A nanobody against a DUF3791 domain-containing protein from Bacteroidales

An arginine near the C-terminus of the target, a DUF3791 domain-containing protein from Bacteroidales, is the landmark of this largely helical site: side chains from both the framework and CDR3 of the starting nanobody gather around it. The structures and effects described here all come from computation, not measurement.

Target: MMNKIRYINMCITEFGKKFGMEPHIAFNYLKEYKGIDFLNRYYEAEHQLSLNDAINDLISICKRNGGTVE

Starting nanobody: QVQLVESGGGLVQAGDSLTLSCAASGRTSDIYDMGWFRQHPGKEREFVASIDSRDGSTYYADSVKGRFTISRDDVKNMVYLQMNSLKPEDTAVYYCAADVVSSSSGDYRIQDYWGQGTQVTVSS

Backbone model:
Amino acid sequence: MMNKIRYINMCITEFGKKFGMEPHIAFNYLKEYKGIDFLNRYYEAEHQLSLNDAINDLISICKRNGGTVE
Amino acid sequence: QVQLVESGGGLVQAGDSLTLSCAASGRTSDIYDMGWFRQHPGKEREFVASIDSRDGSTYYADSVKGRFTISRDDVKNMVYLQMNSLKPEDTAVYYCAADVVSSSSGDYRIQDYWGQGTQVTVSS
């Protein structure tokens, strides 16, 4: 549980860095477009990937659920 | 591997309703979500609606909210888009799409699958 929370926070921060977003803006985007849900459901596989691969997965999932960030 | 086949497109008049269907076959147990996109002539595909395969949560583009309804039949592996109060601006090719997430970490990848598209034309 604590490792999962840390991982999700790291993904939020890195997503924000990639797209010039403050962490709270990145979180709201990821929450709205199923990114947080995706990380919760697939943590066991995602945290074994590179962070860059995980961010690319988040970009893809969010876009397919209405997100606009590329 | 997942195959998606759309049906139900056609020519209708403004104000009419249509139901689009998407049949999924193959390894459907790994589908994370399914949805609909549409492509207007000369434009990129845009999101219309999606439905979560696990909990059935639905998501809609603002332009269709209140007029379109996405639903699913888990037994038949079908997803439907009920389109009411159609407008000429809804004219597009509609694509069914699915996000598939592998459970194996060695082969873990998110893959998107797309149908062939079905034309919806709404005349005034």

Both chains are numbered sequentially, without an antibody numbering scheme. The arginine is target R64, contacted by binder F37, F47, D99 and D112. Nearby, the target offers a hydrophobic patch of F38, Y42 and I61, met by binder Y32, V101 and I110, and a charged edge of K34, D37 and R41, faced by CDR2. Each candidate carries substitutions in the binder and is compared with the parent sequence, the best design up to that point.

1. With D33Y+S50I+D99G, the modelled interface deteriorates sharply. In the parent sequence, binder D33 and D99 form salt bridges with target K34 and R64, while D33 and S50 hydrogen-bond to target N65. The replacements remove both charges and the serine hydroxyl. The candidate cannot be placed with confidence, and the damage cannot be assigned to any one substitution.

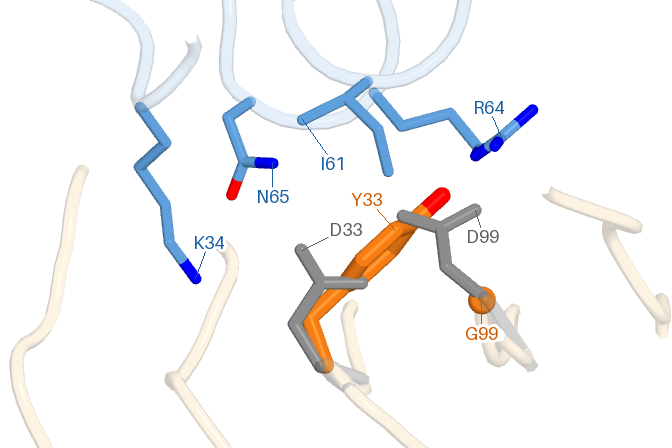
D33Y and D99G laid onto the parent's pose near target K34, I61, R64 and N65, with old side chains gray, new ones orange and target residues blue. In every panel, a dashed line is a polar contact in that particular model; only those that persist from model to model count as bonds in the text.

2. Y32V+D52V+I110V makes predicted binding much weaker. Binder Y32, in CDR1, lies against target K34, F38, R41, Y42 and I61 and hydrogen-bonds to D37 and the F38 backbone. Binder D52 pairs with target K34 and R41, and I110 rests on the hydrophobic patch. Valines offer less reach and no polar groups, which may be why no reliable pose emerges.

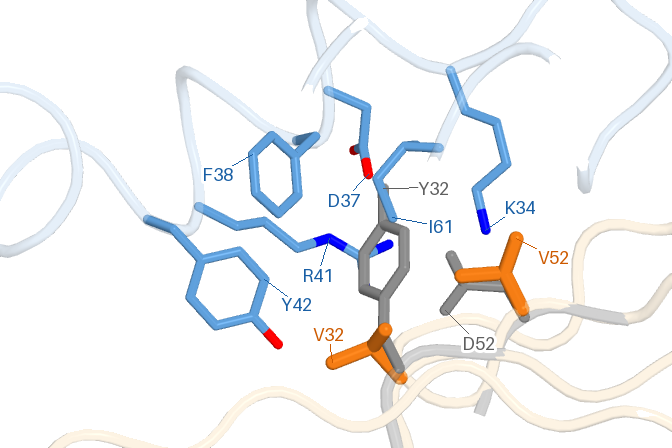
Y32V and D52V laid onto the parent's pose, with target K34, D37, F38, R41, Y42 and I61.

3. D52Y+Y59W+D99W is predicted to destabilize the complex greatly. Two binder aspartates that formed salt bridges become aromatics, and Y59, which leaned on target K34, grows larger. Lost charge pairing and crowding are both plausible, but the placement is too uncertain to separate them.

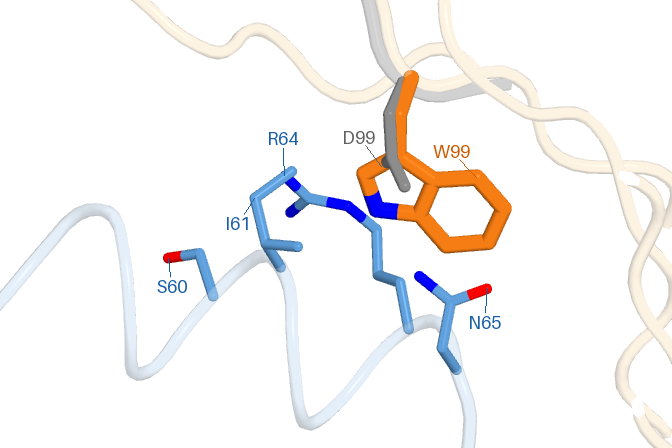
D99W laid onto the parent's pose beside target S60, I61, R64 and N65.

4. For R109H+I110W+D112N, all in CDR3, predicted binding is far weaker. Binder R109 only grazed target L49, whereas I110 sat against F38, D57 and I61, and D112 against R64. Tryptophan may be too large for the isoleucine's place, though there is no trustworthy pose in which to check.

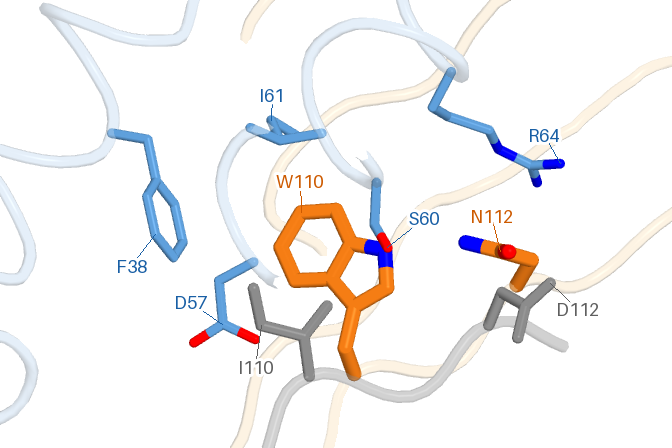
I110W and D112N with target F38, D57, S60, I61 and R64.

5. With D99T, the modelled interface improves greatly. Binder D99 touched target I61 and formed a salt bridge with R64; threonine simply rests against R64, and binder D112 now makes a salt bridge to that arginine. Perhaps a carboxylate tucked beside hydrophobic I61 costs more in lost hydration than its pairing repays, so a compact, neutral side chain fits better. D99T enters the parent sequence.

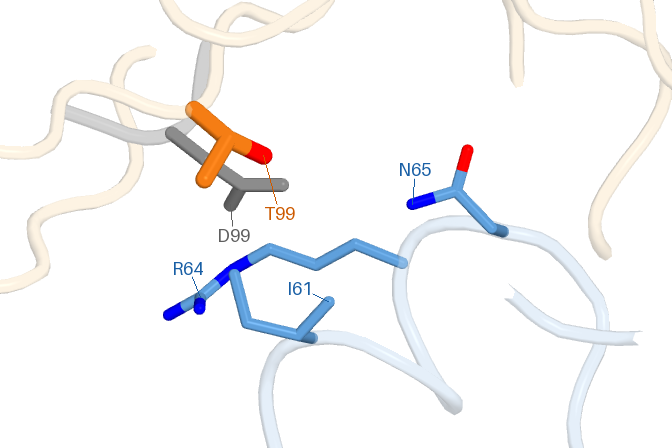
D99T beside target I61, R64 and N65.

6. D112E leaves predicted binding essentially unchanged. Glutamate keeps the aspartate's packing and salt bridge with target R64, so the extra length seems tolerated. New hydrogen bonds to R64 from binder T99 and the A98 backbone bring no evident benefit, and the parent sequence keeps D112.

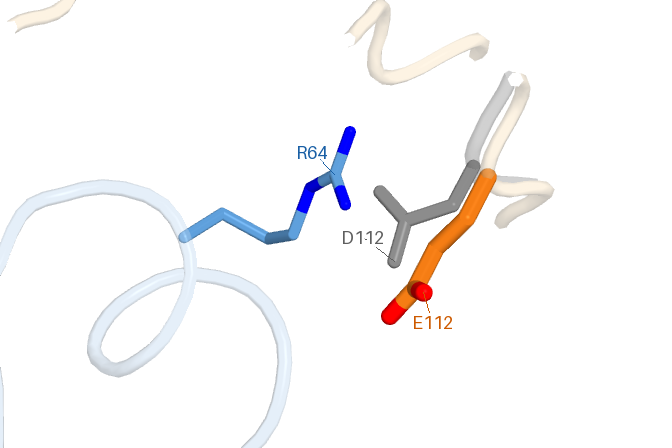
D112E next to target R64.

7. T99W is predicted to destabilize the complex severely. Where threonine touched only target R64, tryptophan reaches S60 and I61 too. More contact need not mean a better fit: the indole probably needs more room than this spot at the base of CDR3 provides.

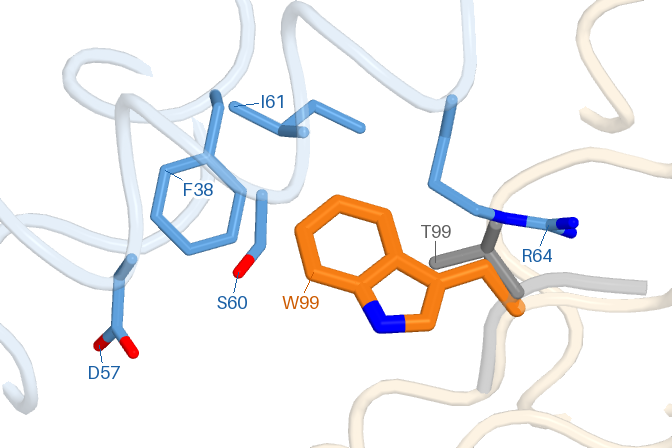
T99W among target F38, D57, S60, I61 and R64.

8. With D55W+T99N+Q111E, the modelled interface deteriorates badly. Binder D55 only brushed target R41 and Q111 had no consistent partner, leaving T99, against R64, as the one firm contact altered. The candidate has no dependable pose, and the old contacts do not single out a cause.

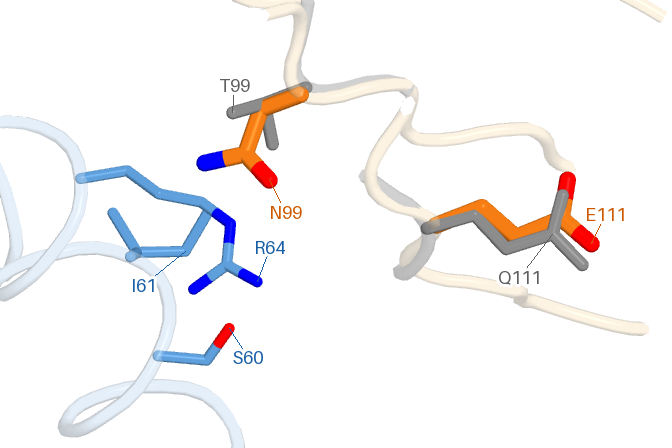
T99N and Q111E near target S60, I61 and R64.

9. R109K makes predicted binding stronger. Neither the arginine nor the lysine at this CDR3 position holds a steady contact with the target, and the charge is the same, so the contacts do not explain the gain. An effect on the loop's shape is conceivable. R109K is carried forward.

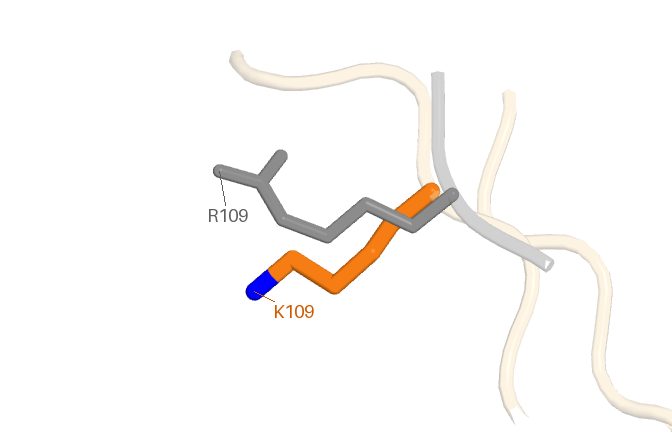
R109K, with no target residue close enough to be drawn.

10. For R54S+T99L+D112E, predicted binding is much weaker. Serine withdraws binder R54's positive charge from beside target R41, along with most of its packing, while L99 and E112 keep their predecessors' contacts with R64. Binder D33 gains a salt bridge to R64, but Y32 loses its hydrogen bond to the target F38 backbone. D112E was harmless in candidate 6, so the larger side chain at 99 is a suspect, though it is not isolated.

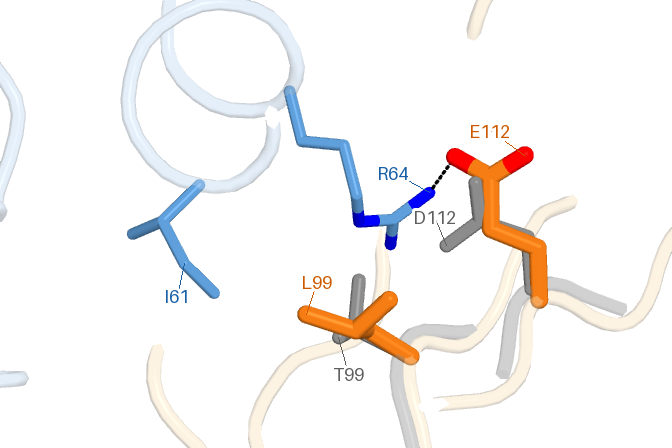
T99L and D112E with target I61 and R64.

11. R54S+T99G+I110R causes a large deterioration of the modelled interface. Binder S54 and G99 hardly reach target R41 and R64. R110 keeps the isoleucine's contacts with target F38 and D57, adds I61 and forms a salt bridge with D57, but it also brings positive charge close to R64. Binder D33 again pairs with R64, and Y32 loses its hydrogen bonds to target D37 and the F38 backbone. The new salt bridges apparently do not cover these costs.

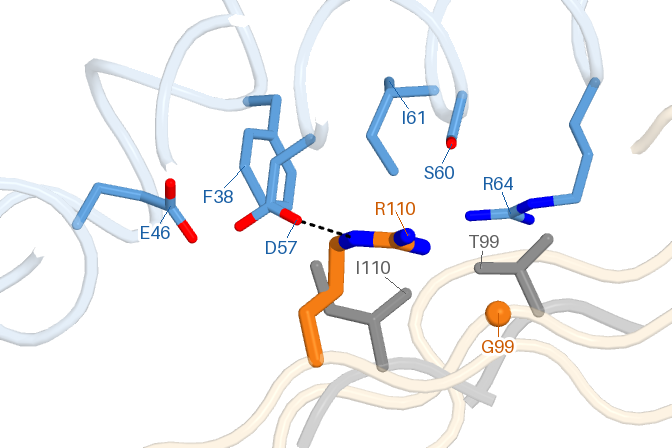
I110R and T99G with target F38, E46, D57, S60, I61 and R64.

12. T99L+I110P+Q111E is predicted to destabilize the complex strongly. Binder T99 lay against target R64 and I110 against F38 and D57, while Q111 had no regular contact. Proline restricts the backbone and could reshape CDR3, but with two other substitutions and no convincing pose, that remains a guess.

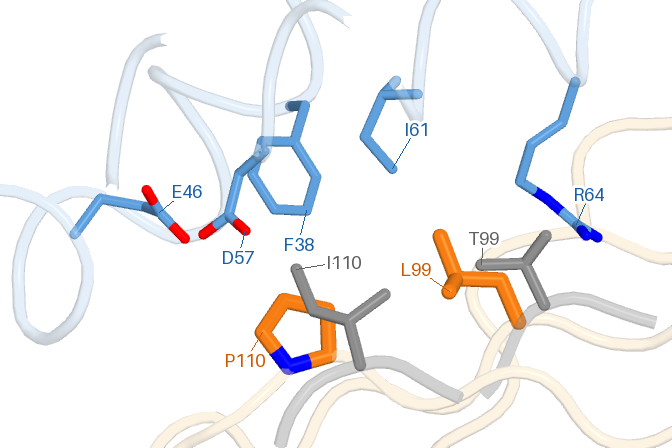
I110P and T99L near target F38, E46, D57, I61 and R64.

13. With V101K+Y108K+D112F, predicted binding is far weaker. Binder V101 and Y108 both covered target Y42, and Y108 also lay along A45, E46 and L49, hydrogen-bonding to E46. Flexible, charged lysines are likely poor stand-ins on that surface, and phenylalanine cannot keep D112's salt bridge to target R64. The binder no longer finds a well-defined position.

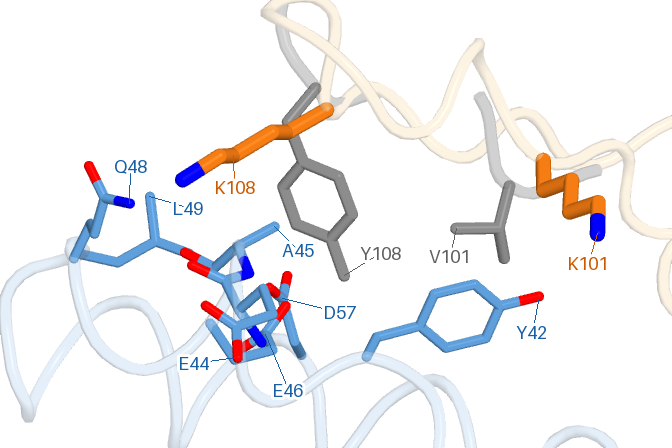
Y108K and V101K laid onto the parent's pose, with target Y42, A45, E46 and L49.

14. With R54S+Y59N+D112Y, the modelled interface improves. S54 removes the like-charge pairing with target R41. Binder Y59 merely leaned on target K34, whereas N59 hydrogen-bonds to the backbone of E32 and N65. Y112 trades the salt bridge with target R64 for packing on both R64 and S60, a natural role for an aromatic ring beside arginine. Elsewhere, binder S57 and Y32 gain hydrogen bonds to target K34 (Y32 to its backbone) and S50 settles against N65, while the D33 salt bridge and some packing by Y32 and T99 are lost. The credit cannot be divided, and all three substitutions join the parent sequence.

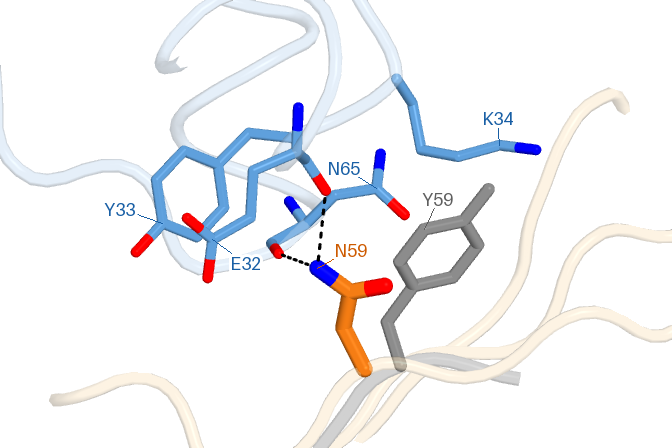
Y59N beside target E32, Y33, K34 and N65.

15. D33L+A97G+Y112K makes predicted binding weaker. Leucine replaces binder D33's hydrogen bond to target N65 with packing on R64 and N65, and position 97 stays marginal. K112 hydrogen-bonds to target S60 but sets a positive side chain against R64. Despite new polar contacts from binder D55 and T99, Y32 loses its hydrogen bonds to the target backbone and S50 its packing on N65, which may contribute.

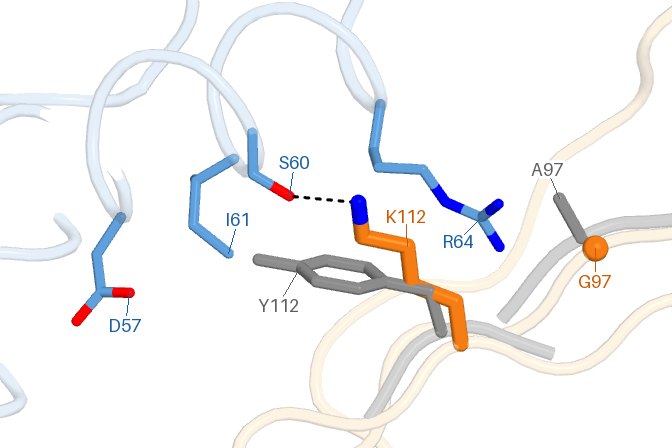
Y112K and A97G near target D57, S60, I61 and R64.

16. N59E is predicted to destabilize the complex. The asparagine's hydrogen bonds to the backbone of target E32 and N65 disappear, and glutamate only skims E32, K34 and N65. Binder Y32 also loses hydrogen bonds to target D37 and the K34 backbone. An amide can donate hydrogen bonds to backbone carbonyls and a longer carboxylate cannot, which probably accounts for the difference.

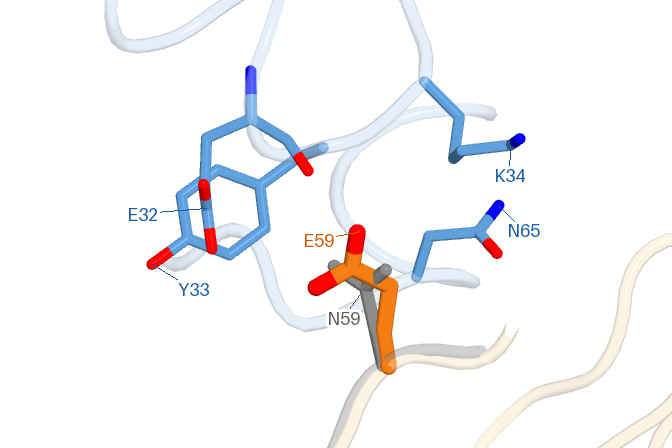
N59E beside target E32, Y33, K34 and N65.

17. With S57L, the modelled interface is about as good as before. Binder S57's hydrogen bond to target K34 is lost and leucine finds no lasting contact, while packing on K34 passes from binder D52 to Y32. That hydrogen bond appears dispensable. The parent sequence keeps serine.

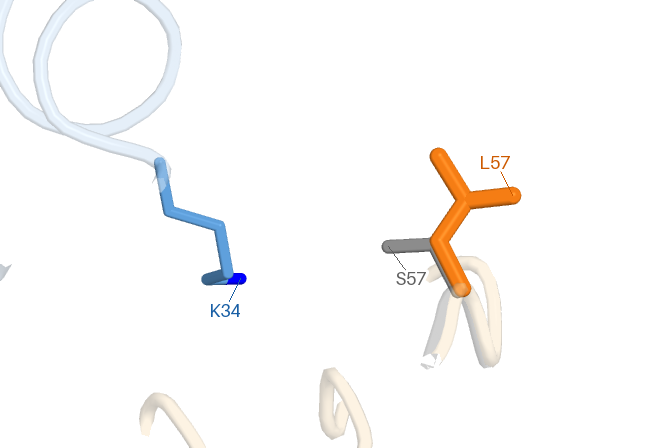
S57L near target K34.

18. For S54H+N59Y+Y108N, predicted binding is much weaker. The pose shifts: binder position 54, formerly near target R41, now lies against R64, and Y59 just reaches D57 in place of the asparagine's backbone hydrogen bonds. N108 keeps none of the tyrosine's contacts with target Y42, A45 and E46. Losing holds in CDR2 and CDR3 together may be what lets the binder move.

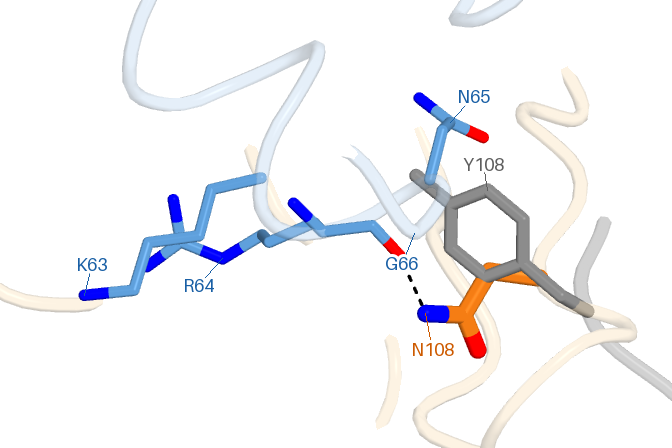
Y108N, with the old binder laid onto the new pose, near target K63, R64, N65 and G66.

19. With T99W, now on the updated parent sequence, the modelled interface deteriorates drastically. Threonine only lightly touches target I61 and R64 here, which might suggest spare room, yet tryptophan yields no credible pose. Together with candidate 7, this points to a size limit at binder position 99.

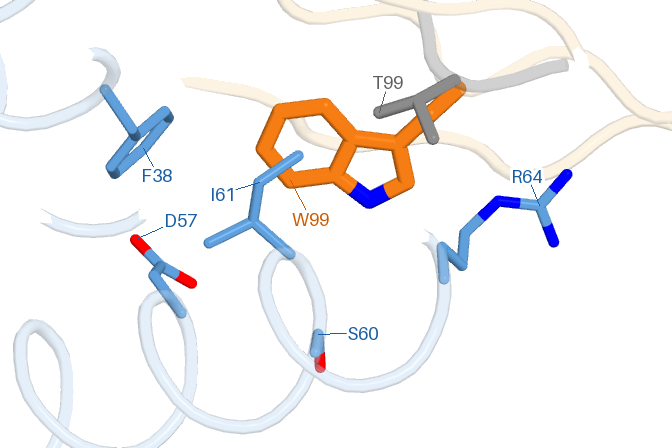
T99W on the updated parent sequence, with target F38, D57, S60, I61 and R64.

The best design overall is candidate 14, which carries R54S+Y59N+D99T+R109K+D112Y relative to the start. Its predicted binding is much stronger than the starting nanobody's, and its interface is modelled with confidence.

Final nanobody: QVQLVESGGGLVQAGDSLTLSCAASGRTSDIYDMGWFRQHPGKEREFVASIDSSDGSTNYADSVKGRFTISRDDVKNMVYLQMNSLKPEDTAVYYCAATVVSSSSGDYKIQYYWGQGTQVTVSS

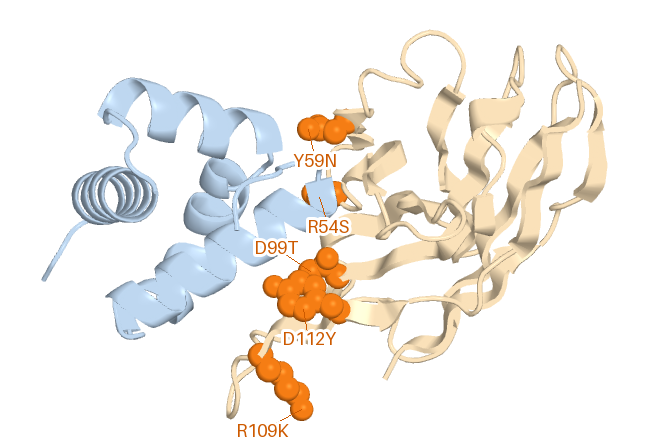
The whole final complex, with the target pale blue, the binder pale orange and side chains that differ from the start as orange spheres.

The predictions favor a binder that surrounds target R64 with aromatics, here F37, F47, Y112 and W114, and with backbone hydrogen bonds from A98 and Y113; a salt bridge to it is not required. At binder position 99 they favor compact, neutral threonine over both aspartate and tryptophan. Lysine is preferred to arginine at 109, for reasons the contacts do not show.

Across the target's F38, Y42 and I61 patch, the favored design keeps binder Y32, V101 and I110, with Y108 extending to E46. These were changed only in combinations, always with large predicted losses, so their individual weights are uncertain. On the polar side, it uses binder D52 against target K34 and R41, D33 and S50 against N65, and a short amide at 59 to reach the target backbone. Serine at 54 avoids facing R41 with another positive charge, though its benefit is not isolated, and position 57 tolerates leucine.

The predictions argue against bulk at 99, glutamate at 59 and, more tentatively, positive side chains beside target R64 or the removal of the tyrosines at 32 and 108. An added contact or salt bridge is not in itself a sign of stronger predicted binding.